# Fitting a minibinder to a DUF1850 domain

A surface that mixes nonpolar side chains, charges and exposed backbone poses a chemical problem: a binder must cover its greasy parts while replacing the water it strips from the polar ones. The site considered here, formed by strands and loops of a DUF1850 domain-containing protein from Roseobacteraceae, is such a surface.

Target sequence: MTALLFLVASAVPAKPDRLLITRISSGEILADFDAPQGTHWSILWTHSVDGYEVEDVYENRAGRLMLVRSHMPDFGAGLGHIPGRGRQVSDGQGGYWIEEIDEAVPGDAYVLRTGRANVNHRLRAPHFEISLTAFGAHESLQVALVPDE

Starting minibinder, 93 residues: SSLDVLSADLSPAQRARILARFREAISETLAEARRAGSGPDPFRRSARRALRELARSVDPGEAWFIQRLLIEYLDDIDPDDDPDDLFPFLEPR

The two are predicted to dock like this:
């Protein structure tokens, strides 16, 4: 009886480097982007009445999906900043950034519910931008940082 | 959404309570707008006002969560919409 010798290569586990967008209702993969360590991307949308652009900035930091900073309109006193979560910086136009949030997203994935055309959720990466609303309004999408297969 | 990150400081009970009150405020404002025949902009101004009052009645961390709910959801609601169709990931599992 001939025994087959299996070579087991000890390899460092690959850190996640793909950004995968999936329609939750069907499991359909809508997009798959190269997102190596250090890559930043944003989820952006238009806040209706005042036309402010809302932006959440993410990063692949050492294989973790990090929320880095966020831009939002100021809706009044007490609604701005939680002490100890980043640093608030006025944008000079009635909104502000929360800089240096730097918190890992649990499970290296988040769910996004797309808005209608007037909201137009978008993903912006260093070299491209796509409309997520174009995949359908009111769709629940998962955005996940995953390893290359 | 960033909601999972930005609400991490809330207990499950706090999160559930705030989500229920948010949904109630939106539903009440939407019902009023439908009865009055209001368009989207007057509805959204009224809803924003109601949610700011809610935010003033809660702890600062809960107020922050209400602001994120407002930012992520309010612009996607019209007076003709069914709130139950608009908040699928706000519903308890």
């Amino acid at each position: 009886m001939t025994a087959l010798l299996f070579l087991v290569a000890s390899a460092v586990p690959a850190k996640p480097d793909r950004l995968l967008i999936t329609r939750i209702s069907s499991g359909e993969i809508l997009a798959d982007f190269d997102a190596p360590q250090g890559t930043h991307w944003s989820i952006l949308w238009t806040h209706s009445v005042d036309g402010y652009e809302v932006e959440d900035v993410y990063e692949n930091r050492a294989g973790r999906l990090m929320l880095v900073r966020s831009h939002m309109p100021d809706f009044g006193a007490g609604l701005g900043h939680i002490p100890g979560r980043g640093r608030q910086v006025s944008d000079g136009q009635g909104g502000y950034w929360i800089e240096e949030i730097d918190e890992a997203v649990p499970g290296d994935a988040y769910v996004l519910r797309t808005g209608r055309a007037n909201v137009n959720h978008r993903l912006r990466a260093p070299h491209f931008e796509i409309s997520l609303t174009a995949f359908g309004a009111h769709e629940s999408l998962q955005v996940a940082l995953v390893p290359d297969e | 959404s960033s909601l999972d990150v930005l609400s991490a400081d809330l207990s499950p009970a706090q999160r559930a309570r705030i989500l229920a009150r948010f949904r109630e405020a939106i539903s009440e404002t939407l019902a009023e707008a439908r009865r009055a025949g209001s368009g989207p902009d007057p509805f959204r101004r009224s809803a924003r006002r109601a949610l700011r009052e809610l935010a003033r009645s809660v702890d600062p961390g809960e107020a922050w969560f209400i602001q994120r709910l407002l930012i992520e959801y309010l612009d996607d609601i019209d007076p003709d919409d069914d709130p139950d169709d608009l908040f699928p990931f706000l519903e308890p599992r």

All structures and binding effects below, however plausible, were computed rather than measured. A script chose the binder mutations, and each variant was built on and compared with the working design, the best one so far.

## 1. L70Y+D75S+D78E

When L70Y+D75S+D78E was introduced into the starting design, predicted binding improved. In helix 4, L70 had only grazed target H47, whereas Y70 lay against target H47, V49 and F75 and hydrogen-bonded to D50. Tyrosine suits such a patch, offering both a ring and a polar tip.

In the following loop, S75 traded aspartate's side-chain hydrogen bonds for backbone bonds to target S48, while E78 made little contact. No mutation could be credited alone, and all three were carried forward.

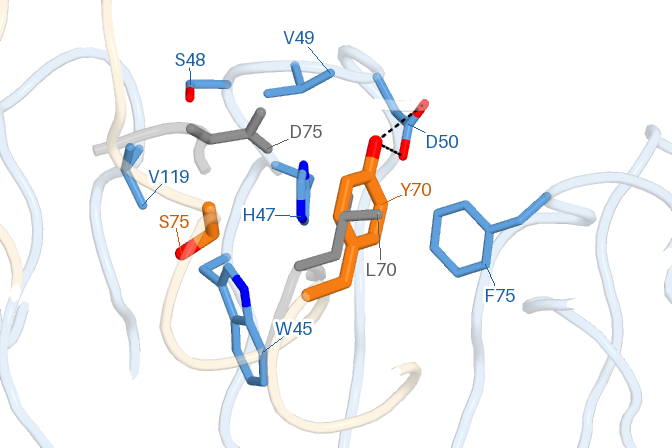
D75S and L70Y near target H47, S48, V49, D50 and F75, with old side chains gray, new ones orange and target residues blue. Only one of the repeated predictions is pictured each time, with dashes for its possible hydrogen bonds; the text counts only contacts that most of the models share.

## 2. R48L

Against the working design, R48L likely tied on predicted binding. This helix 3 position lost its salt bridge to target D50 and gained nonpolar contact with target F75, so one interaction may have paid for the other. R48 stayed.

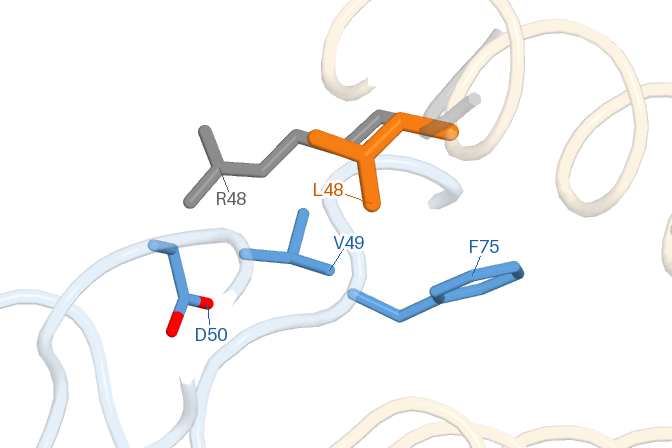
R48L beside target V49, D50 and F75.

## 3. W64Q

W64Q appeared beneficial to modelled binding. In helix 4, tryptophan had rested against target M72, I82, R85 and I98. Glutamine still reached M72 and I82 and added a hydrogen bond to target Y96, while binder Q67 gained one to the backbone of target P73. A smaller, polar residue perhaps let the helix settle better. The mutation was kept.

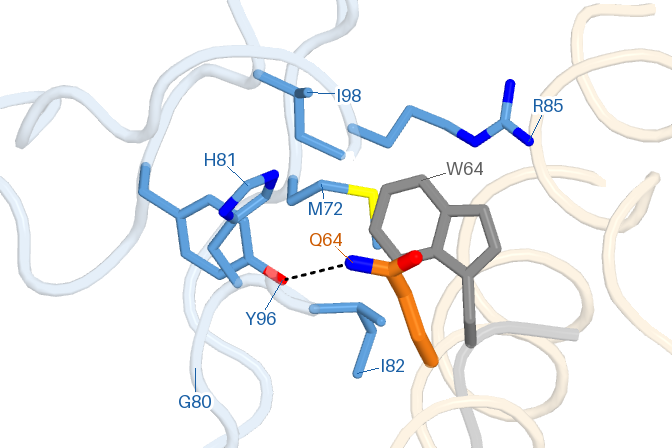
W64Q among target M72, I82, R85, Y96 and I98.

## 4. D9V+A63V+R68S

With D9V+A63V+R68S, affinity was predicted to decrease. In helix 1, D9 had formed a salt bridge with target R85. In helix 4, R68 had paired with target D56 and hydrogen-bonded to target S70. Neither replacement held a stable contact, and the new contact of V63 with target I82 apparently could not compensate. The variant was dropped.

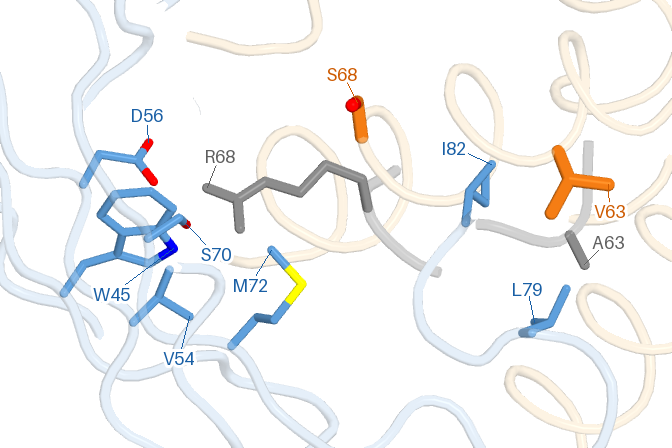
R68S and A63V near target D56, S70, M72 and I82.

## 5. R44Q+R48N+F89M

When R44Q+R48N+F89M entered the working design, computed binding weakened greatly. In helix 3, Q44 remained against target V49 and bonded to its backbone, while the loop residue 89 shifted from target S140 to R113. N48 lost the salt bridge to target D50 without gaining leucine's contact with target F75. That may have contributed, though it hardly explained so large a fall. Nothing was kept.

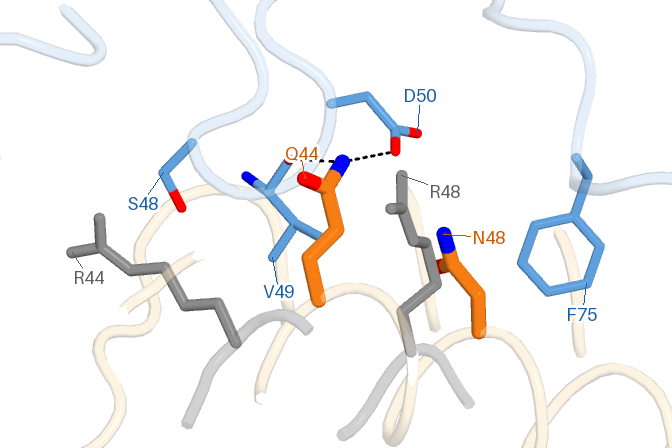
R44Q and R48N beside target S48, V49, D50 and F75.

## 6. S2P+L51A+R56D

S2P+L51A+R56D likely matched the working design in predicted binding. In helix 1, P2 gave up a hydrogen bond to target D56 but still met target L67. In helix 3, A51 still reached target F75, and D56 lost arginine's bond to the backbone of target G76. Both hydrogen bonds therefore seemed dispensable. The working design stood.

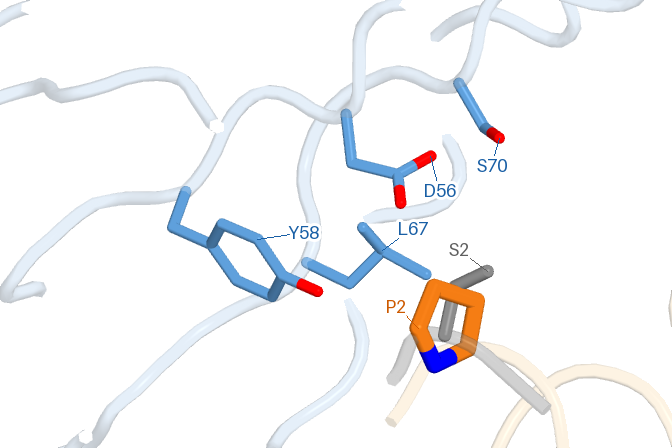
S2P near target D56, Y58, L67 and S70.

## 7. S1N+R48Q+R56F

S1N+R48Q+R56F appeared detrimental to computed binding. At the binder's N-terminus, N1 lost a backbone hydrogen bond to target V111. Q48 replaced the salt bridge to target D50 with a hydrogen bond, and F56 leaned on target L79. The polar losses may have outweighed that added packing, and the variant was discarded.

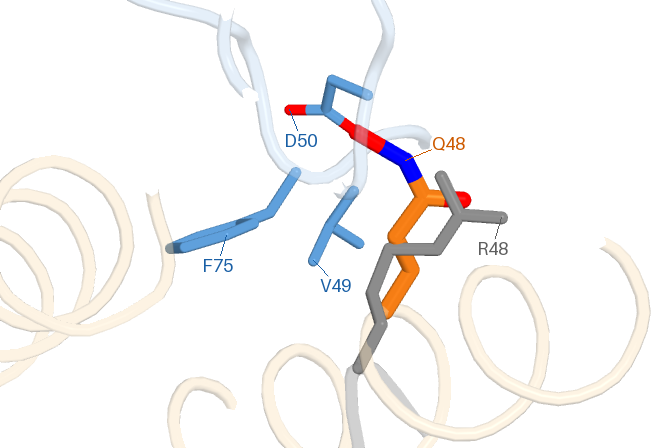
R48Q beside target V49, D50 and F75.

## 8. R44L+R52Y+L86Q

With R44L+R52Y+L86Q, affinity was expected to fall sharply. In helix 3, R52 had lain along target F75 and hydrogen-bonded to its backbone, whereas Y52 met target G76 instead. L44 retained contact with target V49, and Q86 remained peripheral. Losing the hold on F75 was a plausible cause, though not an isolated one. None was retained.

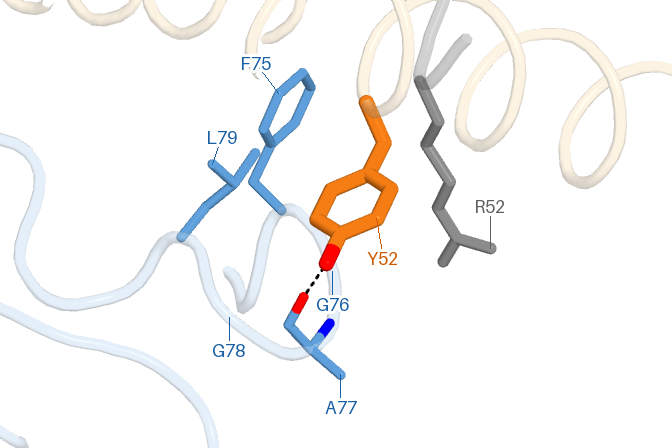
R52Y along the target loop from F75 to L79.

## 9. A63G+S75G+D81T

When A63G+S75G+D81T was introduced, predicted binding weakened. G75 preserved the backbone bonds to target S48 but no longer nestled against target H47 and V119. In the same loop, T81 lost the salt bridge to target R116. Position 63 hardly met the target either way, although glycine may have loosened helix 4. The variant was set aside.

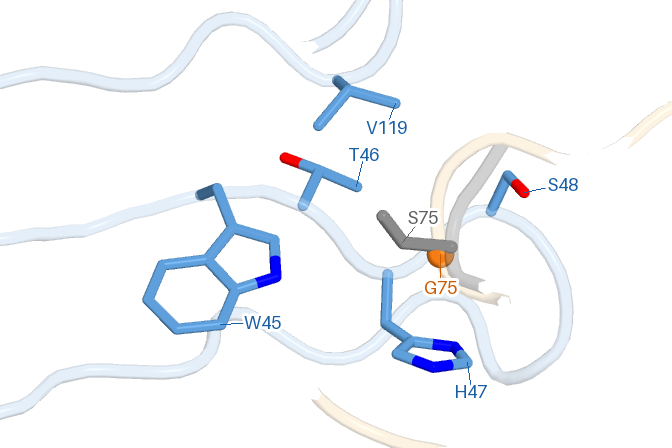
S75G near target H47, S48 and V119.

## 10. S2F+R48K+I71L

Against the working design, S2F+R48K+I71L likely won on predicted binding. S2 had contacted target D56 and L67; F2 spread across target L67, S70, M72, R85, I98 and I101, a largely nonpolar pocket suited to an aromatic ring. K48 kept the salt bridge to target D50 and also reached F75. In helix 4, L71 exchanged target V54 for H47.

Filling the pocket was an attractive explanation, but no variant tested it alone. All three mutations joined the working design.

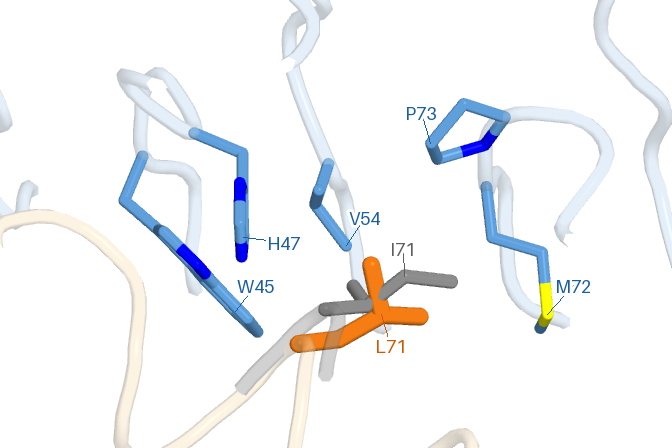
I71L among target W45, H47, V54, M72 and P73.

## 11. S1F+F2E+S75Q

S1F+F2E+S75Q appeared severely detrimental to modelled binding. E2 lost all of phenylalanine's pocket contacts, probably because a carboxylate is costly to bury among nonpolar groups. F1 gained contact with target V111 and Q142, and Q75 with target W45, R113 and H121, apparently without making up the loss. The variant was rejected.

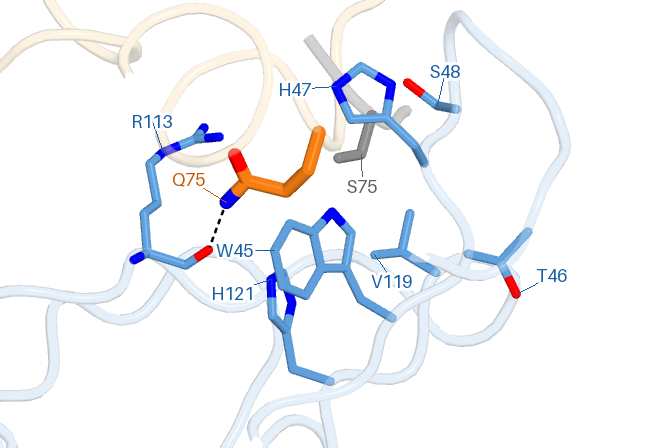
S75Q near target W45, H47, S48, R113 and H121.

## 12. V5A+K48P+P60K

With V5A+K48P+P60K, affinity was predicted to drop steeply. In helix 1, V5 had fitted against target L67, E103 and V105, a fit the shorter alanine lost. P48 gave up the salt bridge to target D50 and may have distorted helix 3, since proline lacks a backbone NH. K60 found no lasting partner. The working design stood.

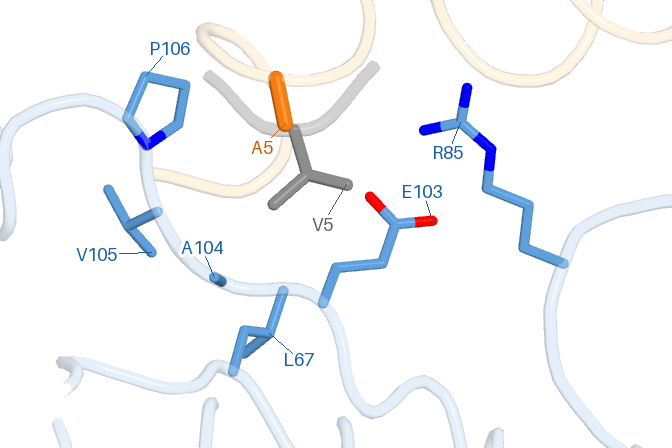
V5A near target L67, R85, E103 and V105.

## 13. V5K

When V5K was introduced alone, computed binding weakened greatly. Lysine left valine's site and merely brushed target P106, while binder F2 lost contact with target S70 and M72. Together with the alanine variant, this suggested a need for a compact nonpolar side chain large enough to fill the site. V5 stayed.

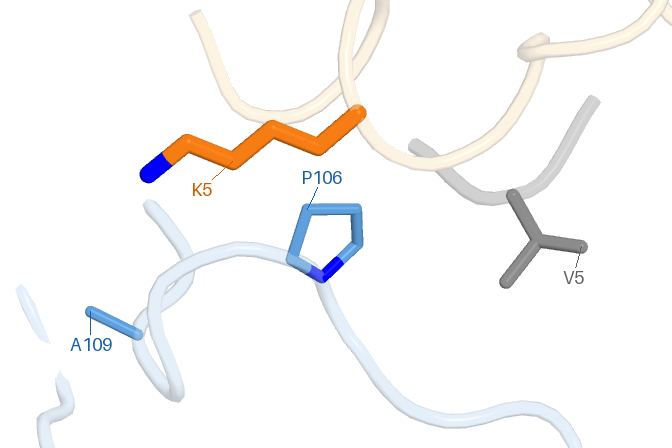
V5K near target P106 and A109, with the old binder laid onto the new pose.

## 14. R44Y+L71M+E72W

Against the working design, R44Y+L71M+E72W likely lost on predicted binding. The local contacts did not explain this: Y44 added target S48, M71 added target V54, and W72, in helix 4, reached target Y110 and L112 while removing a negative charge near target D56. However, binder F2 shifted from target L67 and S70 toward Y58 and Y110, so the added bulk may have displaced it. Nothing was carried forward.

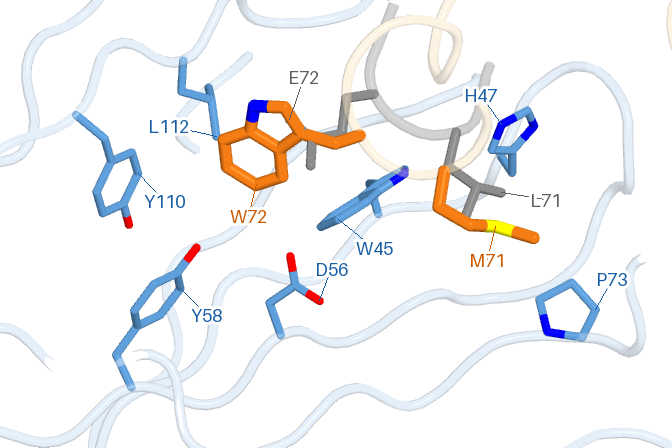
L71M and E72W near target W45, H47, D56, Y110 and L112.

## 15. D4N+E78V+D85Q

D4N+E78V+D85Q appeared inconsequential for predicted binding. In helix 1, N4 settled against target Y110, which aspartate had only skimmed. In the C-terminal loop, V78 lost a salt bridge to target R116, and Q85 a backbone bond to target R113. These changes were presumably minor or cancelled out, and they were not adopted.

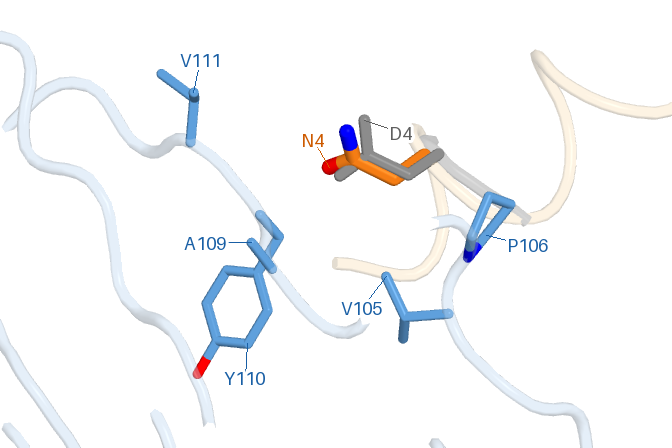
D4N near target V105, P106, Y110 and V111.

## What the predictions favored

The best design was variant 10, carrying S2F+R48K+W64Q+L70Y+I71L+D75S+D78E. Its predicted binding was far better than that of the start, and its interface was modelled with confidence.

Final sequence: SFLDVLSADLSPAQRARILARFREAISETLAEARRAGSGPDPFRRSAKRALRELARSVDPGEAQFIQRLYLEYLSDIEPDDDPDDLFPFLEPR

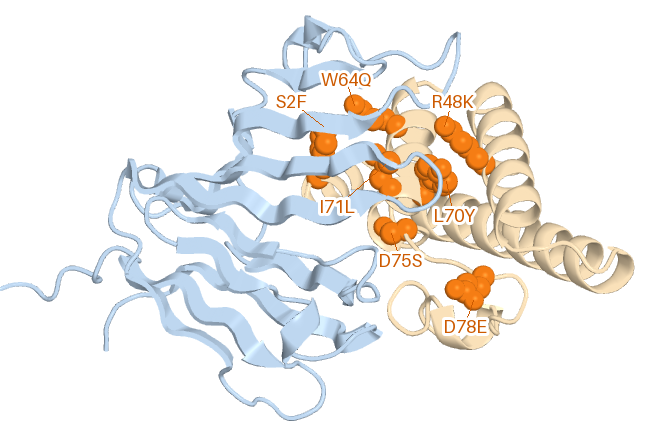
The final complex, with the target pale blue, the binder pale orange and side chains that differ from the start as orange spheres.

In helix 1, the predictions favored aromatic F2 and compact, nonpolar V5 around target L67. In helix 3, they favored a residue at 48 able to pair with target D50 or cover target F75, and lysine did both. Helix 4 fared best with glutamine rather than tryptophan at 64, Y70 and L71 against target H47, and R68 paired with target D56. The following loop placed a small S75 against target S48 and acidic D76 and D81 beside target R116.

The clearest thing to avoid was lysine at binder position 5. Predicted binding also fell in variants that put glutamate at 2 or proline at 48, added bulk at 72, replaced R44 or R52, or removed the salt bridges of D9 and R68. Those mutations came in combinations, so the firmest preferences were for valine at 5 and glutamine at 64.